Nanobody design against a bacterial glutaredoxin

The target is a bacterial glutaredoxin: MAEVIIYRTQYCPYCDMAKRLFREMEVPFEEIDITHDPEARAELIQRTGGKRTVPQIFINGTSVGGFTDVQALRRSGELDTMLATQ

The starting nanobody, numbered sequentially along its chain: EVQLVESGGGLVEAGGSLRLSCVASGLTFSNYLMAWFRQVPGQEREFVSHIEWADGSTYYADSVKGRFTISRDNAKNAMYLQMNELKPDDTAVYYCAANRIDGGGIYIEEGDYFWGQGTQVTVSS

Here is the predicted structure of the unmutated complex.
Amino acid sequence: MAEVIIYRTQYCPYCDMAKRLFREMEVPFEEIDITHDPEARAELIQRTGGKRTVPQIFINGTSVGGFTDVQALRRSGELDTMLATQ
Amino acid sequence: EVQLVESGGGLVEAGGSLRLSCVASGLTFSNYLMAWFRQVPGQEREFVSHIEWADGSTYYADSVKGRFTISRDNAKNAMYLQMNELKPDDTAVYYCAANRIDGGGIYIEEGDYFWGQGTQVTVSS
């Protein structure tokens, strides 16, 4: 099973849309809520090379971007490939 | 520079309807997530609904799905929330909110949101 991690905040509709996308594909995922966690926010910024937005999605440790990036990967078939590589 | 002004709140009996309006200035909707939140005193703000400007996609919190409808009028730079079948639990201050969209996401700090002043909705039993 591929490891999917979604960084999010409490007030994040695009995060909820990302979760829905993976649920529809029956792919388990973990969420990291950074709303009240300054260290997690700093970690997110470092791991993404400076991104300050949520959602930020990691698949098998690779930063794949935000919701629209994941949608594009799904449309191209690349997302299925990444998820199968575990 | 960004200003959001809510209106349309008021007192209504349970089962009734209200329509909230949010007029925006100083922003172009396609660059922002536009959403409604609500807050009961002593509690955190709760997400209610949003509309994606580009394709018109809507999303609703489970507690309001089927009863509330979000819409927008591009010519007036306005967003609306039609609230039907109102319940006492819907009593709250309703806020229009905007956060800049970047790469299929929104910025992570509460200070990155623009907030209106709020409009009170009170639903009596």

All structures and effects described here come from computation, and none from experiment.

The first candidate carries Y59K in CDR2, where the tyrosine lies against target D16. The predicted effect is positive, and it becomes the incumbent. The lysine only grazes target Y11 and D16, but the interface shifts: binder H50 meets Y11 and binder D112 pairs with target R52, while some other contacts lapse. A positive charge plausibly suits the area around D16, though no salt bridge forms there in this model.

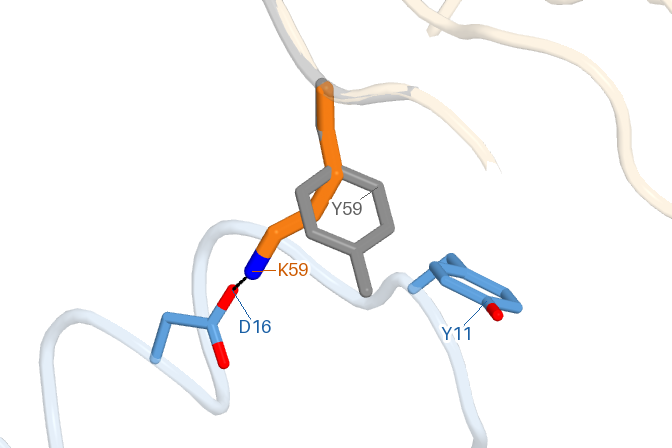
Y59K near target Y11 and D16, with the old binder laid onto the new pose and the old side chain gray, the new one orange and target residues blue. In every panel, a dashed line is a polar contact in that particular model; the text counts only contacts that most of the models share.

E109D shortens a CDR3 glutamate that rests on target R41 and forms a salt bridge with it. The prediction is essentially unchanged, so the incumbent stays. The aspartate gives up the packing but pairs with both target R41 and R52, which suggests that either acid can serve here.

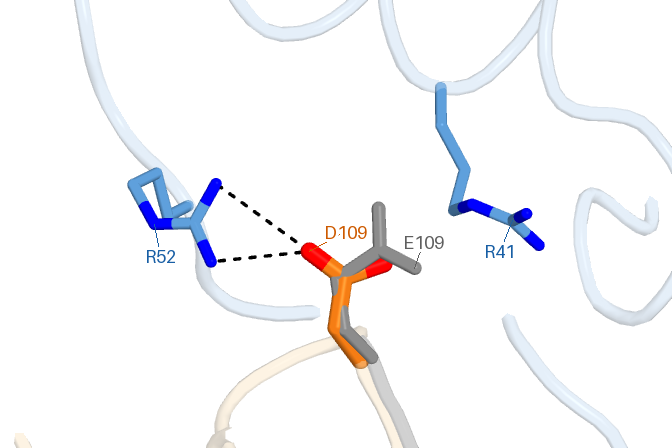
E109D with target R41 and R52.

Y107L replaces a CDR3 tyrosine lying against target R52 and T53. A large predicted loss follows. The candidate cannot be placed reliably on the target, so its contacts are unknown. A flat aromatic ring may offer the arginine a surface that leucine cannot match.

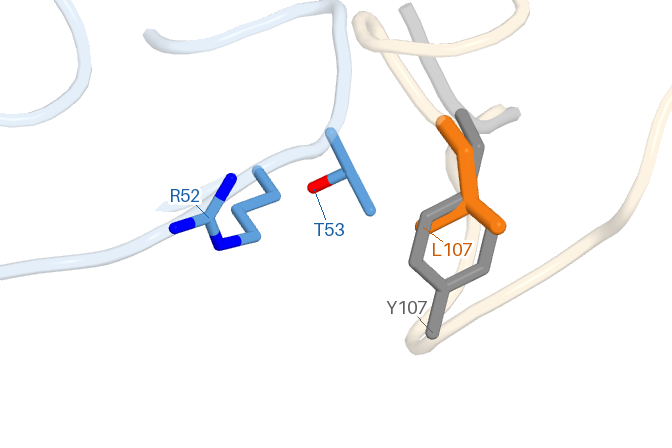
Y107L with target R52 and T53.

In G104L, the original CDR3 glycine makes only glancing contact with target Y14, V54, P55, F67 and T68. The predicted effect is strongly negative. No dependable binding mode emerges, perhaps because there is no room for a side chain, or because the loop needs backbone angles that favor glycine.

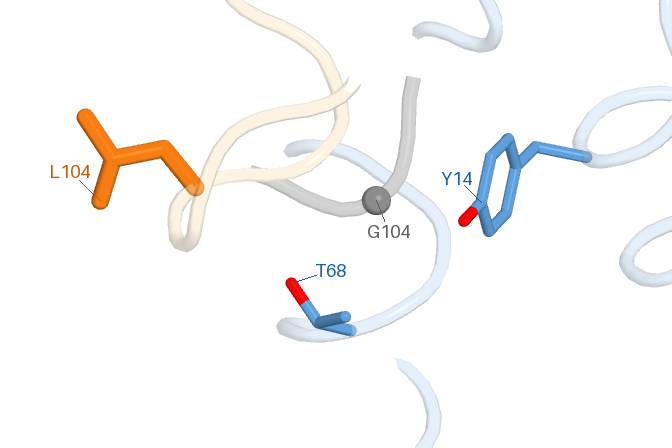
G104L near target Y14 and T68, with the variant laid onto the earlier design's pose.

I108E changes a CDR3 isoleucine nestled among target I34, R41, I45, R52, T53 and V54, with a backbone hydrogen bond to R52. This is a large predicted loss, and the modelled complex is too uncertain to read. Despite its arginines, the pocket probably wants a nonpolar occupant, since burying a carboxylate beside isoleucine and valine is costly.

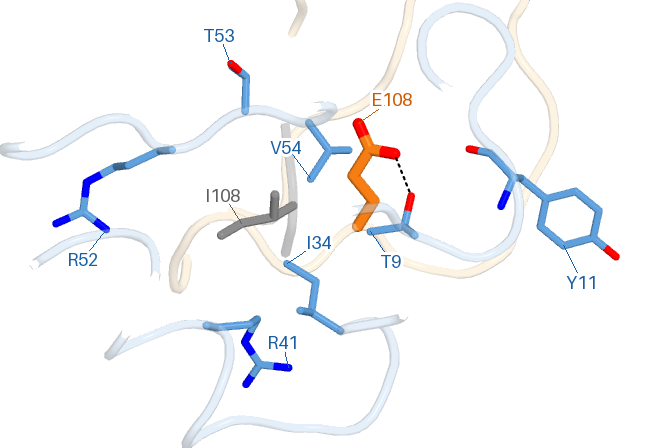
I108E with target T9, Y11, I34, R41, R52, T53 and V54.

L33F enlarges a CDR1 leucine that touches target P13. Here the predicted effect is negative. The phenylalanine reaches both P13 and Y14 of the target, but binder H50 loses target Y11 and binder I108 loses target I45. The ring may make its extra contact at the cost of the fit elsewhere.

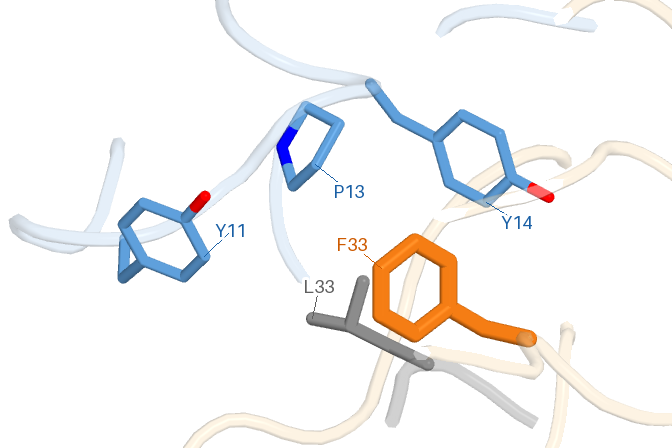
L33F with target Y11, P13 and Y14.

N99I alters a CDR3 asparagine with no consistent contact with the target. It brings a predicted gain and joins Y59K in the incumbent. The isoleucine sits against target Y11, binder H50 trades its packing with Y11 for a hydrogen bond, and binder I106 meets target Y11 and Y14. A more nonpolar seat for the Y11 ring probably outweighs the salt bridge that binder E109 loses with target R41.

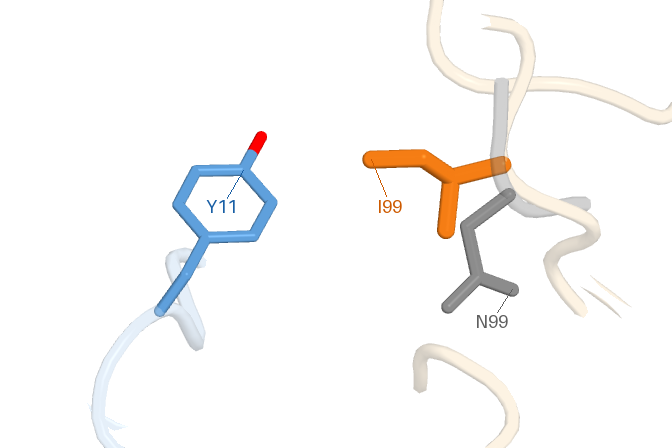
N99I with target Y11.

I106S replaces a CDR3 isoleucine that contacts target Y11, C12, Y14 and V54 and is hydrogen bonded to V54, backbone to backbone. The predicted effect is sharply negative. With no trustworthy pose to inspect, the likely reason is that a small polar serine cannot cover this largely hydrophobic patch.

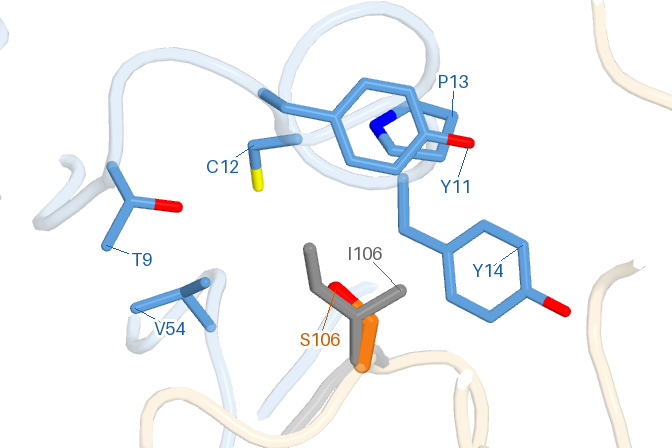
I106S with target T9, Y11, C12, P13, Y14 and V54.

I99L+I106T changes both the isoleucine beside target Y11 and the one spanning target Y11, C12, Y14 and V54. The result is a large predicted loss, with no credible docking arrangement. Threonine keeps the branching at 106 but is smaller and more polar, so it may share serine's problem, although the two replacements cannot be judged separately.

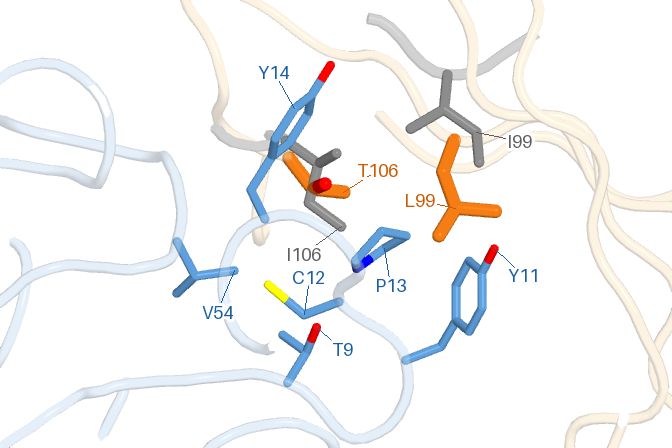
I99L+I106T with target T9, Y11, C12, P13, Y14 and V54.

G105S adds a side chain to a CDR3 glycine that brushes target Y14, T53, V54 and P55. The predicted effect is neutral, and the incumbent is retained. The serine settles against T53, so there appears to be room for a small group but little reward for it.

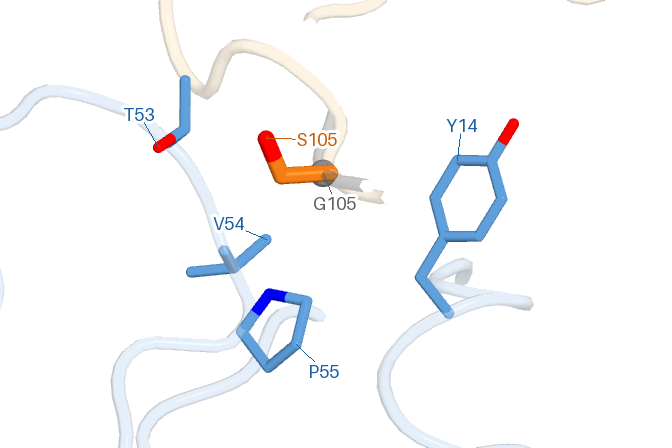
G105S with target Y14, T53, V54 and P55.

L33A+I106P trims the leucine that now only skims target Y11, P13 and Y14, and puts proline in place of the isoleucine bonded to target V54. The predicted loss is large, and the binder finds no well-defined position. Proline lacks an amide hydrogen and restricts the backbone, which could disrupt the pairing with V54, but L33A may also contribute.

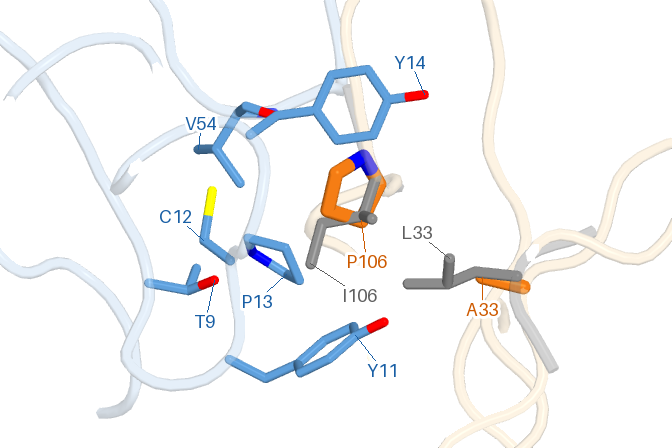
L33A+I106P with target T9, Y11, C12, P13, Y14 and V54.

I106A cuts back the same isoleucine over target Y11, C12, Y14 and V54. Its predicted effect is strongly negative. The backbone hydrogen bond to V54 survives, but the side-chain packing disappears, as does the bond from binder H50 to target Y11. Together with serine, this suggests that position 106 needs nonpolar bulk and that backbone pairing alone is insufficient.

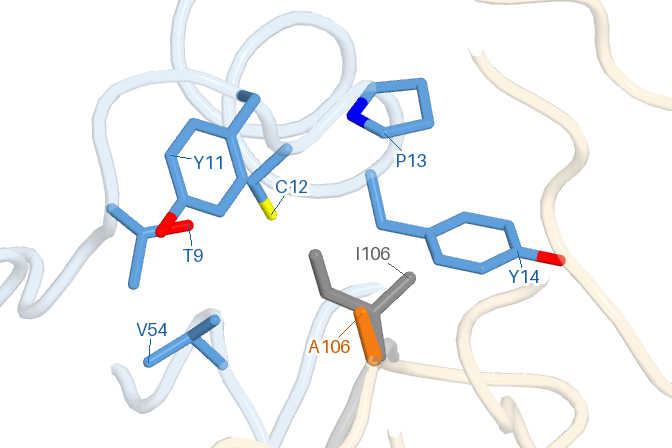
I106A with target T9, Y11, C12, P13, Y14 and V54.

L33D puts an acid in place of the leucine at the fringe of target Y11, P13 and Y14. It gives a predicted loss. The aspartate hydrogen bonds to Y14 and new contacts appear elsewhere, but binder I99 no longer lies against Y11 and binder H50 loses its bond to it. Disturbing that arrangement probably costs more than the additions repay.

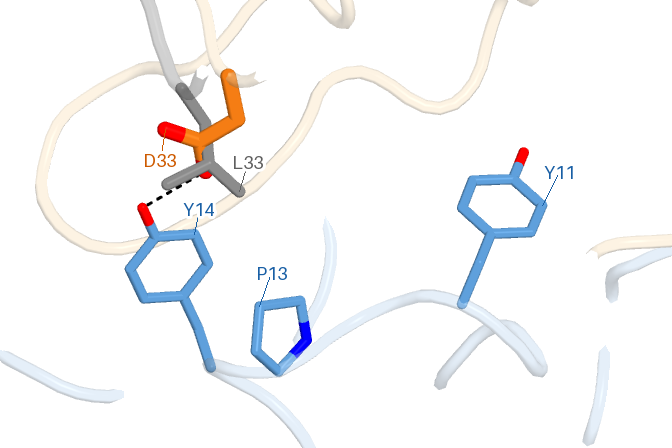
L33D with target Y11, P13 and Y14.

L33I+I108L exchanges the leucine near target Y11, P13 and Y14 and the isoleucine among target I34, R41, R52, T53 and V54 for their isomers. The predicted effect is positive, and both enter the incumbent. Binder I33 stays peripheral, while L108 contacts target R41, R52 and V54 and keeps the backbone bond to R52. Binder E109 regains its salt bridge with R41 and H50 adds packing with target Y11, though I106 loses packing with target C12, Y14 and V54. A subtle reseating may explain the gain, which cannot be assigned to either replacement alone.

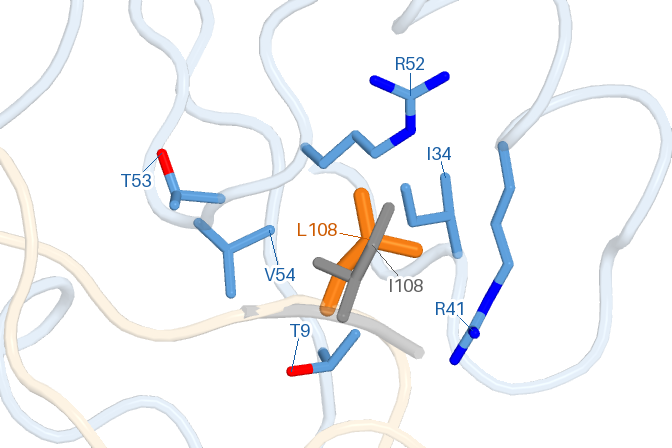
I108L with target T9, I34, R41, R52, T53 and V54.

Y113D replaces a CDR3 tyrosine in faint contact with target Y11. A predicted loss results. The aspartate makes no lasting contact, and packing shifts elsewhere, with binder I106 leaving target P13 and binder E109 lying less closely against target R41. The contacts do not clearly explain the loss; the tyrosine may help support the loop.

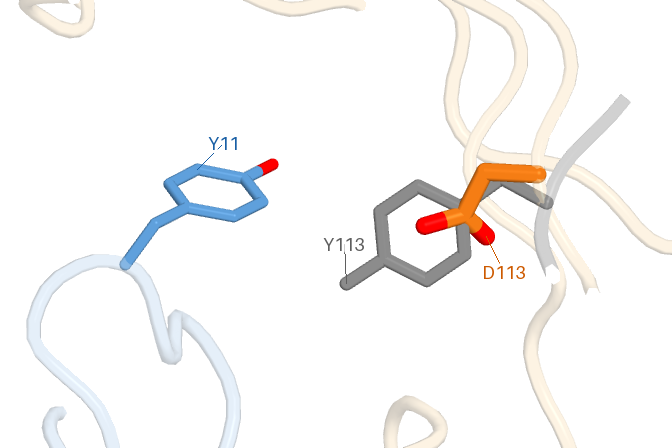
Y113D with target Y11.

E109Q removes the charge from the glutamate paired with target R41. The predicted effect is very negative. Glutamine hardly reaches R41, and binder L108 also loses that arginine while picking up target I45 and T53. Since aspartate was tolerated earlier, charge seems to matter more than length, although N99I gained while this salt bridge lapsed.

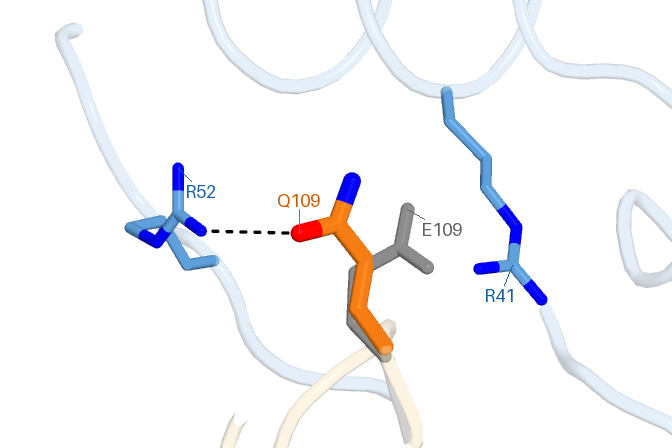
E109Q with target R41 and R52.

I33R+L108Y enlarges both the isoleucine bordering target Y11, P13 and Y14 and the leucine against target R41, R52 and V54. The outcome is a large predicted loss. The arginine meets P13, and the tyrosine adds target T9, I34 and T53 while keeping the backbone bond, but binder F37 loses target Y11 and binder I106 loses P13. Either bulky residue could be nudging the binder out of place.

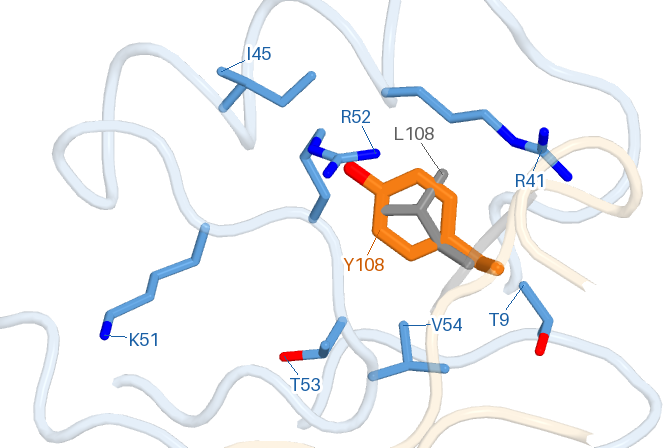
L108Y with target T9, R41, I45, K51, R52, T53 and V54.

The best design overall carries L33I+Y59K+N99I+I108L, a large predicted gain over the start, with a moderately confident modelled interface: EVQLVESGGGLVEAGGSLRLSCVASGLTFSNYIMAWFRQVPGQEREFVSHIEWADGSTKYADSVKGRFTISRDNAKNAMYLQMNELKPDDTAVYYCAAIRIDGGGIYLEEGDYFWGQGTQVTVSS

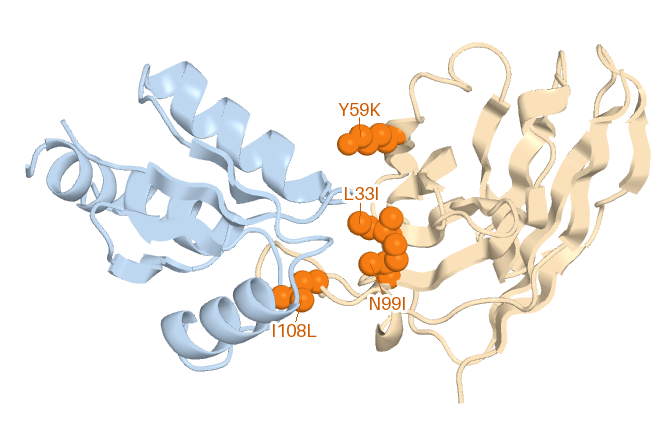
The final complex, with the target pale blue, the binder pale orange and the side chains that differ from the start as orange spheres.

The predictions favor an interface built mainly on CDR3, with the backbones of binder 106 and 108 bonded to target V54 and R52. They favor isoleucine at 106, tyrosine at 107 against target R52 and T53, leucine or isoleucine at 108, and an acid at 109 facing target R41. Target Y11 is best served by a largely nonpolar cradle, formed in the final model by binder F37, F47, H50, I99 and I106. Lysine is preferred to tyrosine at binder 59, where it ends up forming a salt bridge with target D16, and a medium aliphatic residue suits 33.

The predictions disfavor small or polar residues at binder 106, leucine at 104 or 107, an acid at 33, 108 or 113, phenylalanine at 33, and loss of the charge at 109. Extra contacts at one position are not expected to help if they loosen the fit around target Y11.